Designing a minibinder against carbon monoxide dehydrogenase subunit G

How can a small, highly charged protein recognize a surface made largely of nonpolar side chains and exposed backbone? That was the problem posed by a site on carbon monoxide dehydrogenase subunit G from Chloroflexota, which spanned helices, a strand and several loops.

The target sequence, possibly one domain of the protein: MKLDGSYTMHAPRQLVFETLQDPEALRGCLPGVESFEAVGDGRYEATGKAGVAGIRGSYSGTVILTDQKPPESYQLSAEGSFSGGRVTGTATITLVDQGDKTVINYIGEAQLSGPLASVGQRLLTPAAKMMARQFFKCMEDKVKSKQAATSS

The starting 63-residue minibinder: SRRRFYRRTLDKLERIFRSGNRRYRRFMRRARRRVDDDDMDDDILVRYVAYSIMFGFFGFFFQ

In silico complex, binder last:
């Protein structure tokens, strides 16, 4: 399924670029994460548990950042497993400088296999786009926290 | 029919993210009530899909 969109953050491009690759910020925006570590060469490994009382399971995943052109762009690939199945995906992330704000453009594809795939791409594609928007909203909070810490 | 499609989708989600969690069961019961009342459309269903996936990770309500 194809996934594309944009998100505007009110922050300078350099800070946005750095925060999008900051393991601590990423950890704070990944659901249910128990471990999220940079393991070198642009590679990150994550594990977590899915749900709380009543929903049980674990998830694991790998994200690899490549072709980084700071502060403008990078590519990523990811794979993961969870109760809904297995997901793989790739994306290109491009940051457009607009002074005191940054437009993040993403273009990518994802493949889902397993039980959740039976829901169908007509519903899964817009659901994934909603989840991406929520991720960027969370990352914007991280960016703004960094701004506040440096402006005192 | 659309109503049947919505019910079938909600059934799949509940089966995949099968939960003894009272909040999730109540959440899905509200979704089914929307279908019964002809108050469901594709946009609303997409929200339930996204929230079910996120519920499985976070365990509670997420935006």
């Amino acid at each position: 399924m194809k996934l594309d969109g944009s998100y505007t953050m009110h922050a300078p491009r350099q800070l946005v670029f750095e925060t999008l690759q900051d393991p601590e910020a990423l950890r704070g925006c990944l659901p249910g994460v128990e471990s999220f570590e940079a393991v070198g060469d642009g590679r990150y490994e994550a594990t977590g548990k899915a749900g709380v009382a009543g929903i049980r399971g674990s998830y694991s995943g790998t994200v690899i950042l490549t072709d980084q052109k700071p502060p403008e762009s990078y590519q990523l690939s990811a794979e993961g497993s969870f109760s809904g199945g297995r997901v793989t995906g790739t994306a290109t992330i491009t940051l457009v400088d607009q002074g005191d704000k940054t437009v993040i453009n993403y273009i990518g594809e994802a493949q889902l296999s397993g039980p959740l795939a039976s829901v169908g791409q007509r519903l899964l594609t817009p659901a994934a786009k909603m989840m991406a928007r929520q991720f960027f909203k969370c990352m914007e909070d991280k960016v703004k926290s960094k701004q506040a810490a440096t402006s005192s | 029919s659309r109503r049947r499609f919505y019910r079938r989708t909600l059934d799949k989600l509940e089966r995949i993210f099968r939960s003894g969690n009272r909040r999730y069961r109540r959440f899905m019961r509200r979704a089914r009530r929307r279908v019964d009342d002809d108050d469901m459309d594709d946009d609303i269903l997409v929200r339930y899909v996204a929230y079910s996936i996120m519920f499985g990770f976070f365990g509670f309500f997420f935006q």

All structures and outcomes here were computational predictions, and none was tested by experiment.

At the outset, the binder met the target mainly through its third helix, with further contacts from its first helix and the following loop. Each candidate was made from the working design, meaning the best so far, and compared with it.

Candidate 1 carried F57L and F62P. In the binder's third helix, Phe57 had rested against target Pro31, Tyr59 and Phe82, while Phe62, in the tail, had no lasting contact. The pair was predicted to bind better and became the working design. Leu57 kept only target Phe82, and binder Phe17 gained target Ser83. An aromatic ring at 57 thus seemed dispensable, though neither change could be credited alone.

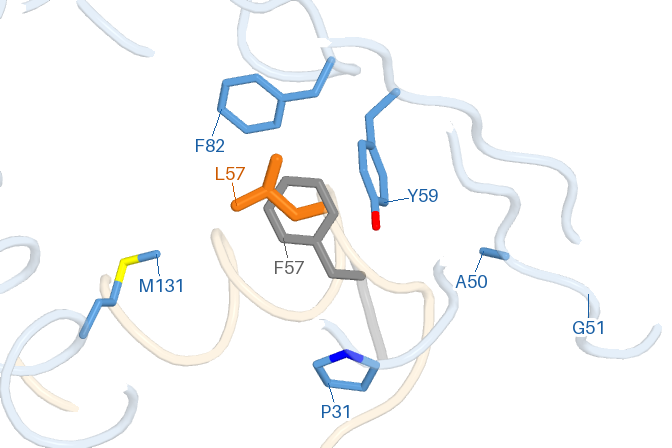
F57L near target Pro31, Tyr59 and Phe82, with the old side chain gray, the new one orange and target residues blue. Each close-up shows one of several predicted models, with close polar atoms joined by dashes; the text goes by what most predictions agree on, which may be fewer bonds.

Candidate 2 combined F5Y, K12D and N21M. In the first helix, Phe5 had touched target Arg122 and Leu123, and Lys12 had hydrogen-bonded to the backbone of target Ser118. Binder Asn21 had grazed target Val52. By the model, this candidate was far less likely to bind. It could not be placed reliably on the target, perhaps partly because aspartate cannot donate the hydrogen bond that lysine did.

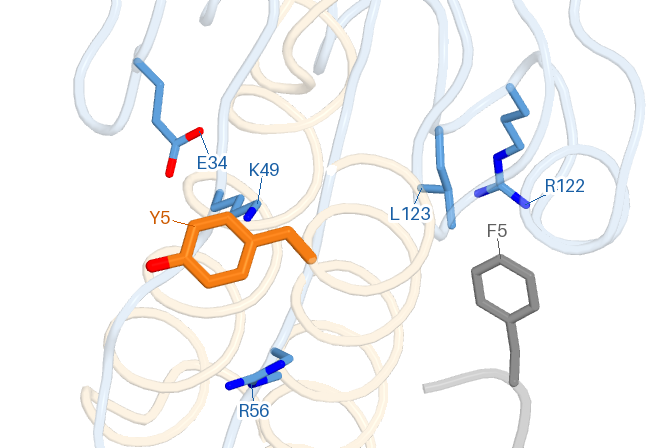
F5Y, overlaid on the working design's pose, near target Arg122 and Leu123.

Candidate 3 introduced S19M, V49W and G59M. The binder's loop residues Ser19 and Gly59 had no regular partners, whereas Val49, in the third helix, sat against target Val119, Leu123 and Ala127. The set was computed to be strongly unfavorable. No dependable complex emerged, and a plausible cause was tryptophan crowding a space that fitted valine.

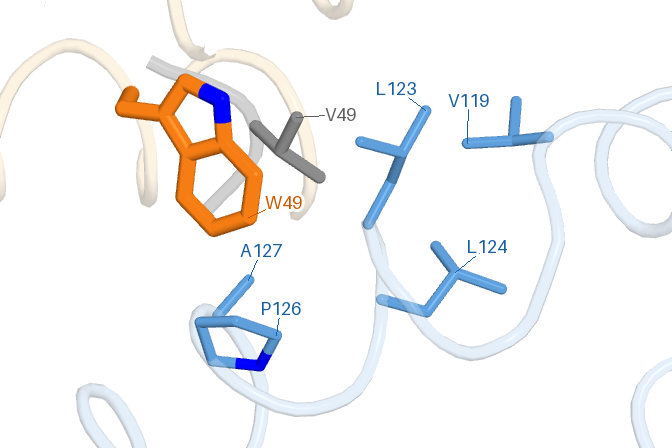
V49W among target Val119, Leu123 and Ala127.

Candidate 4 paired L13Q with V46L. Leu13, in the first helix, had brushed target Leu116 and Val119, and Val46, in the third, had met target Pro126 and Ala127. Binding was predicted to be much worse, and the binder's position became uncertain. Glutamine may have disturbed nonpolar packing, or the longer leucine may have fitted poorly against the target helix.

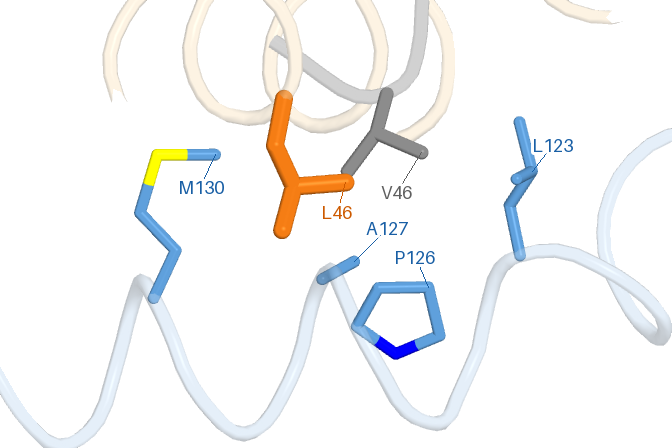
V46L beside target Pro126 and Ala127.

Candidate 5 brought together F5K, K12Q and F55G. Binder Phe5 had lain on target Arg122 and Leu123, binder Lys12 had bonded to target Ser118, and the third helix's Phe55 had no consistent contact. These changes were predicted to be highly deleterious. Lys5 had no steady partner, Gln12 only skimmed target Ser118 and Val119, and Gly55 grazed target Val52. Binder Phe17 also lost target Phe82, Ser83 and Gly84, suggesting that the disturbance reached the loop.

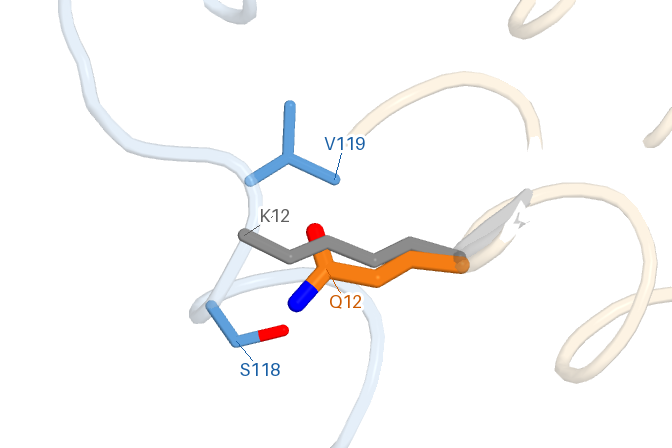
K12Q beside target Ser118 and Val119.

Candidate 6 contained S19K, D42E and the reversal L57F. Binder Ser19 had been free of the target, while in the third helix Asp42 had formed a salt bridge with target Arg122 and Leu57 had touched target Phe82. The combination was predicted to be neutral and was not kept. Lys19 reached target Ile55, Glu42 retained the bridge while leaning on target Arg122 and Leu123, and Phe57 regained target Tyr59, but binder Phe17 lost target Ser83. Added contacts evidently did not guarantee a better prediction.

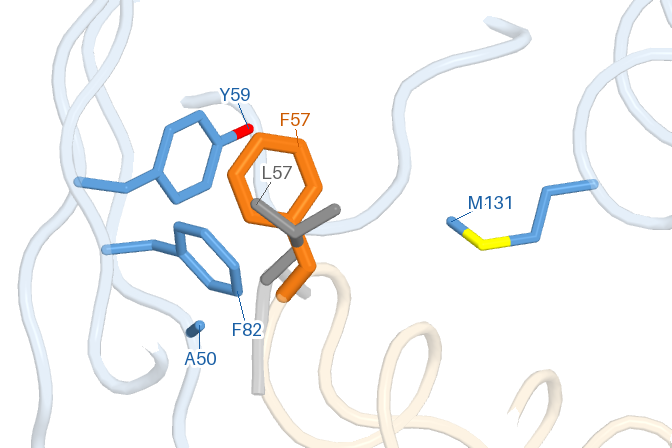
L57F near target Tyr59 and Phe82.

Candidate 7 made the changes F5L and V49H. Both original residues had touched target Leu123, with Phe5 also reaching the target's Arg122, and Val49 its Val119 and Ala127. The model judged binding far less likely and found no convincing arrangement. Burying a polar histidine among nonpolar side chains was a likely cost, although losing the ring at 5 may also have mattered.

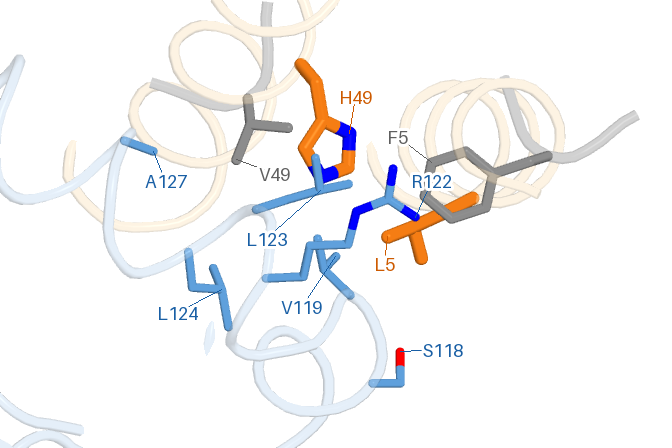
V49H and F5L, overlaid on the working design's pose, near target Val119, Leu123 and Ala127.

Candidate 8 carried Y24W in the second helix, with F60R and F61I in the tail. None of the old residues had held steadily to the target. The changes were predicted to be beneficial, and all entered the working design. Arg60 lightly touched target Gly32, while Trp24 and Ile61 stayed unengaged, so the contacts did not explain the gain.

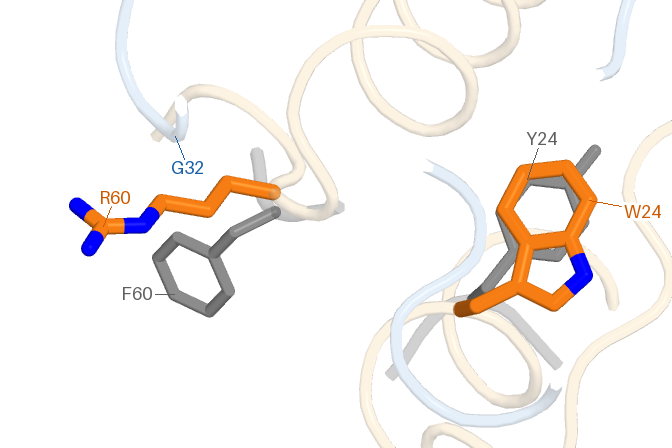
F60R and Y24W, shown with target Gly32.

Candidate 9 combined the loop changes N21D and D38G with F58T in the third helix. Asn21 had grazed target Ala53, binder Asp38 had no stable contact, and binder Phe58 had covered target Leu30 and Pro31. This set was computed to be favorable and was carried forward. Asp21 settled against target Ala53, and Thr58 against target Pro31 and Gly32. Binder Met54 and Leu57 also gained target Pro31, and binder Val46 gained target Leu123. The smaller threonine may have let the helix seat more closely, but its effect was not isolated.

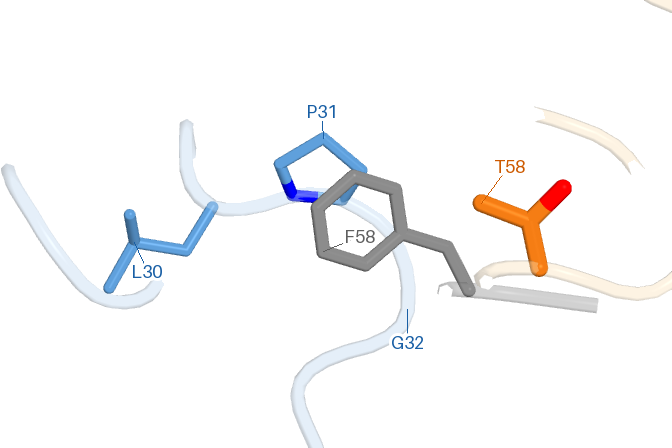
F58T beside target Leu30, Pro31 and Gly32.

Candidate 10 introduced D21V, L45M and V46W. Binder Asp21 had met target Ala53. In the third helix, Leu45 and Val46 had shared target Leu123, with the valine also on target Pro126 and Ala127. The candidate was predicted to bind far worse and had no reliable placement. As in candidate 4, extra bulk at 46 was a reasonable suspect.

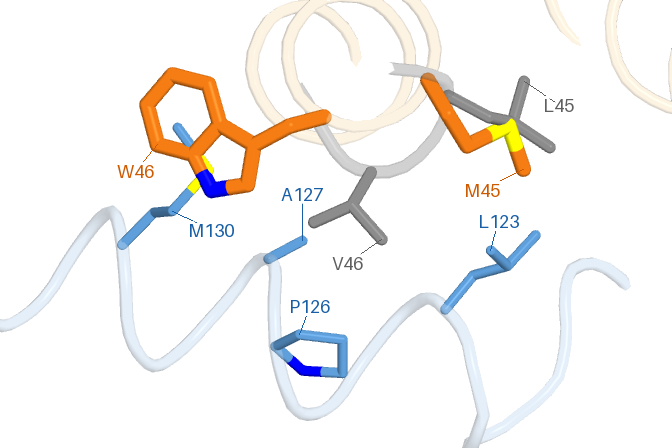
V46W and L45M, overlaid on the working design's pose, near target Leu123, Pro126 and Ala127.

Candidate 11 comprised F5D, F17M and R47A. Binder Phe5 had touched target Leu123, the loop's Phe17 had spanned target Phe82, Ser83, Gly84 and Leu116, and the third helix's Arg47 had lain on target Met130. The computed effect was strongly unfavorable. Ala47 kept its partner, but Asp5 had none and Met17 merely brushed target Leu116. A regained salt bridge from binder Asp42 to target Arg122 apparently could not offset the lost aromatic packing.

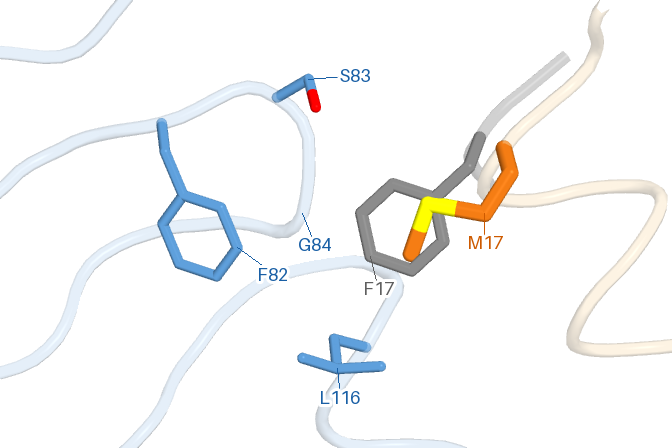
F17M near target Phe82, Ser83, Gly84 and Leu116.

Candidate 12 joined F17G, I53E and F55Y. Binder Phe17 had covered that same patch, binder Ile53 had nestled against target Phe82, Leu116 and Met131, and binder Phe55 by now lay on target Ala53 and Ile55. Binding became much less likely, by the model, with no trustworthy complex. Removing the ring at 17 and placing a charge in nonpolar surroundings at 53 were both plausible causes.

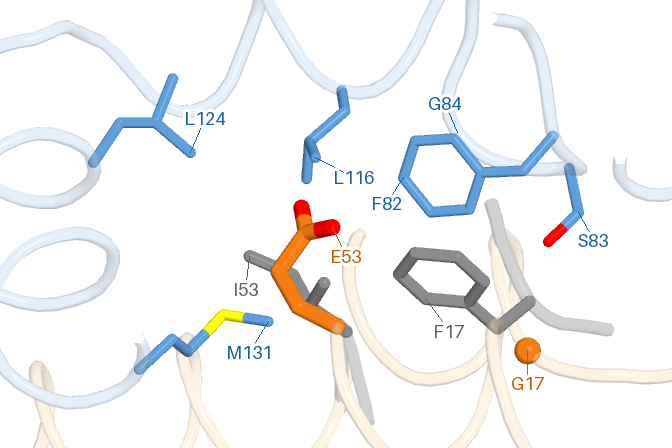
I53E and F17G, overlaid on the working design's pose, near target Phe82, Leu116 and Met131.

Candidate 13 carried I16L, V49A and G59K. The first helix's Ile16 had rested on target Pro115 and Leu116, and binder Val49 on target Val119, Leu123 and Ala127. Binder Gly59 had skimmed target Val52 and Ala53. Together they were predicted to be severely deleterious, leaving the binding geometry unresolved. Alanine may have underfilled the space at 49, which would fit a need for a modest nonpolar side chain, though the other changes could have contributed.

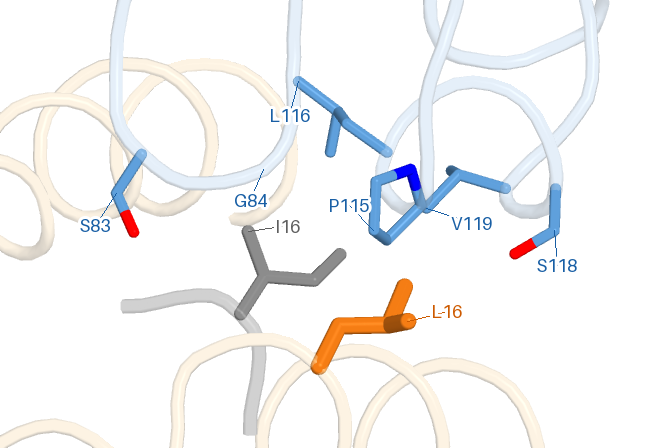
I16L beside target Pro115 and Leu116.

Candidate 14 paired S19K with G56Y. Binder Ser19 now hydrogen-bonded to the backbone of target Ala53, and Gly56, in the third helix, lay just within reach of target Ile55, Phe82 and Ser83. Predicted binding was far worse. Tyr56 met target Ala50 and Phe82 and formed hydrogen bonds with target Gly51 and Ser83, but Lys19 lost contact. Binder Phe17 let go of target Ser83 and Gly84, and binder Ile53 of target Phe82. The tyrosine may have made its contacts by displacing its neighbors.

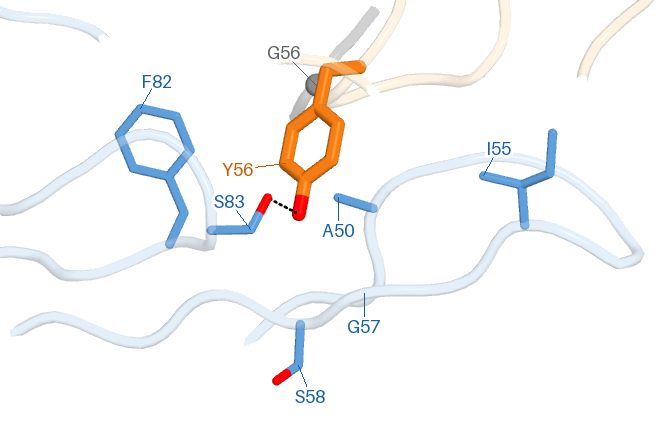
G56Y among target Ala50, Phe82 and Ser83.

Candidate 15 combined L13E, I16T and R47F. Binder Leu13 had grazed target Leu116 and Val119, binder Ile16 had touched target Pro115 and Leu116, and binder Arg47 had met target Met130. The result was computed to be very unfavorable, and no clear binding position was found. Making the first helix's nonpolar face more polar probably suited the patch around target Leu116 poorly.

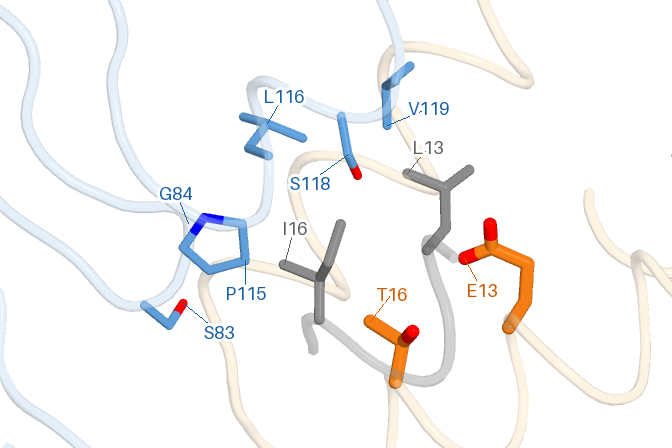
I16T and L13E, overlaid on the working design's pose, near target Pro115, Leu116 and Val119.

Candidate 16 made the changes R47V and F55L. Arg47 had leaned on target Met130, and Phe55 on target Ala53 and Ile55. The pair was predicted to bind worse. Val47 preserved its contact, but Leu55 did not, and binder Ile16 lost target Leu116. Leucine may have lacked the ring's reach.

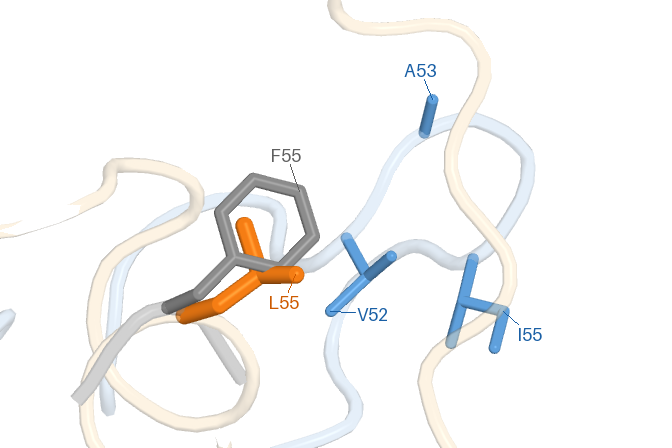
F55L near target Val52, Ala53 and Ile55.

Candidate 9 was therefore the best overall, carrying F57L, F62P, Y24W, F60R, F61I, N21D, D38G and F58T. It was predicted to bind far better than the start, with a confidently modelled interface.

The final sequence: SRRRFYRRTLDKLERIFRSGDRRWRRFMRRARRRVDDGDMDDDILVRYVAYSIMFGLTGRIPQ

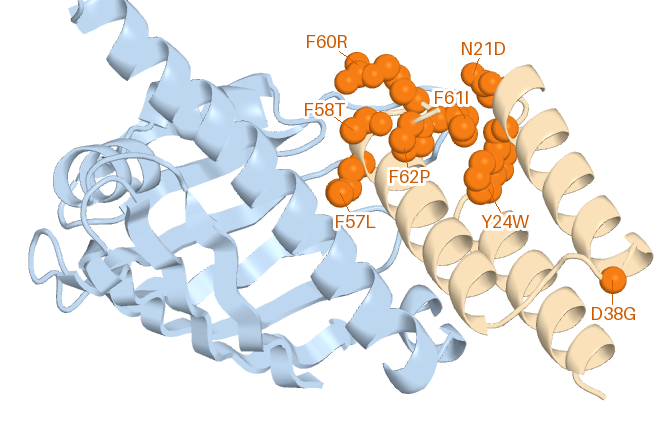
The final complex, with the target pale blue, the binder pale orange and side chains that differ from the start as orange spheres.

What, then, did this target want? The predictions favored a nonpolar face on the binder's third helix: Leu45, compact Val46, Val49 and Ala50 along the target helix around Leu123 and Ala127, then Ile53 and Met54 against target Met131. Around it, they favored binder Phe5 on target Leu123, Ile16 and Phe17 over target Leu116, and Phe55 on target Ala53 and Ile55, with binder Lys12 and Ser19 hydrogen-bonding to the target's backbone. Near target Pro31, leucine at 57 and threonine at 58 served without aromatic rings.

The predictions disfavored candidates with added bulk at 46, 49 or 56, alanine at 49, polar residues at 13, 16, 49 or 53, or no ring at 5, 17 or 55. Because changes always came in groups, each of these preferences remained an inference.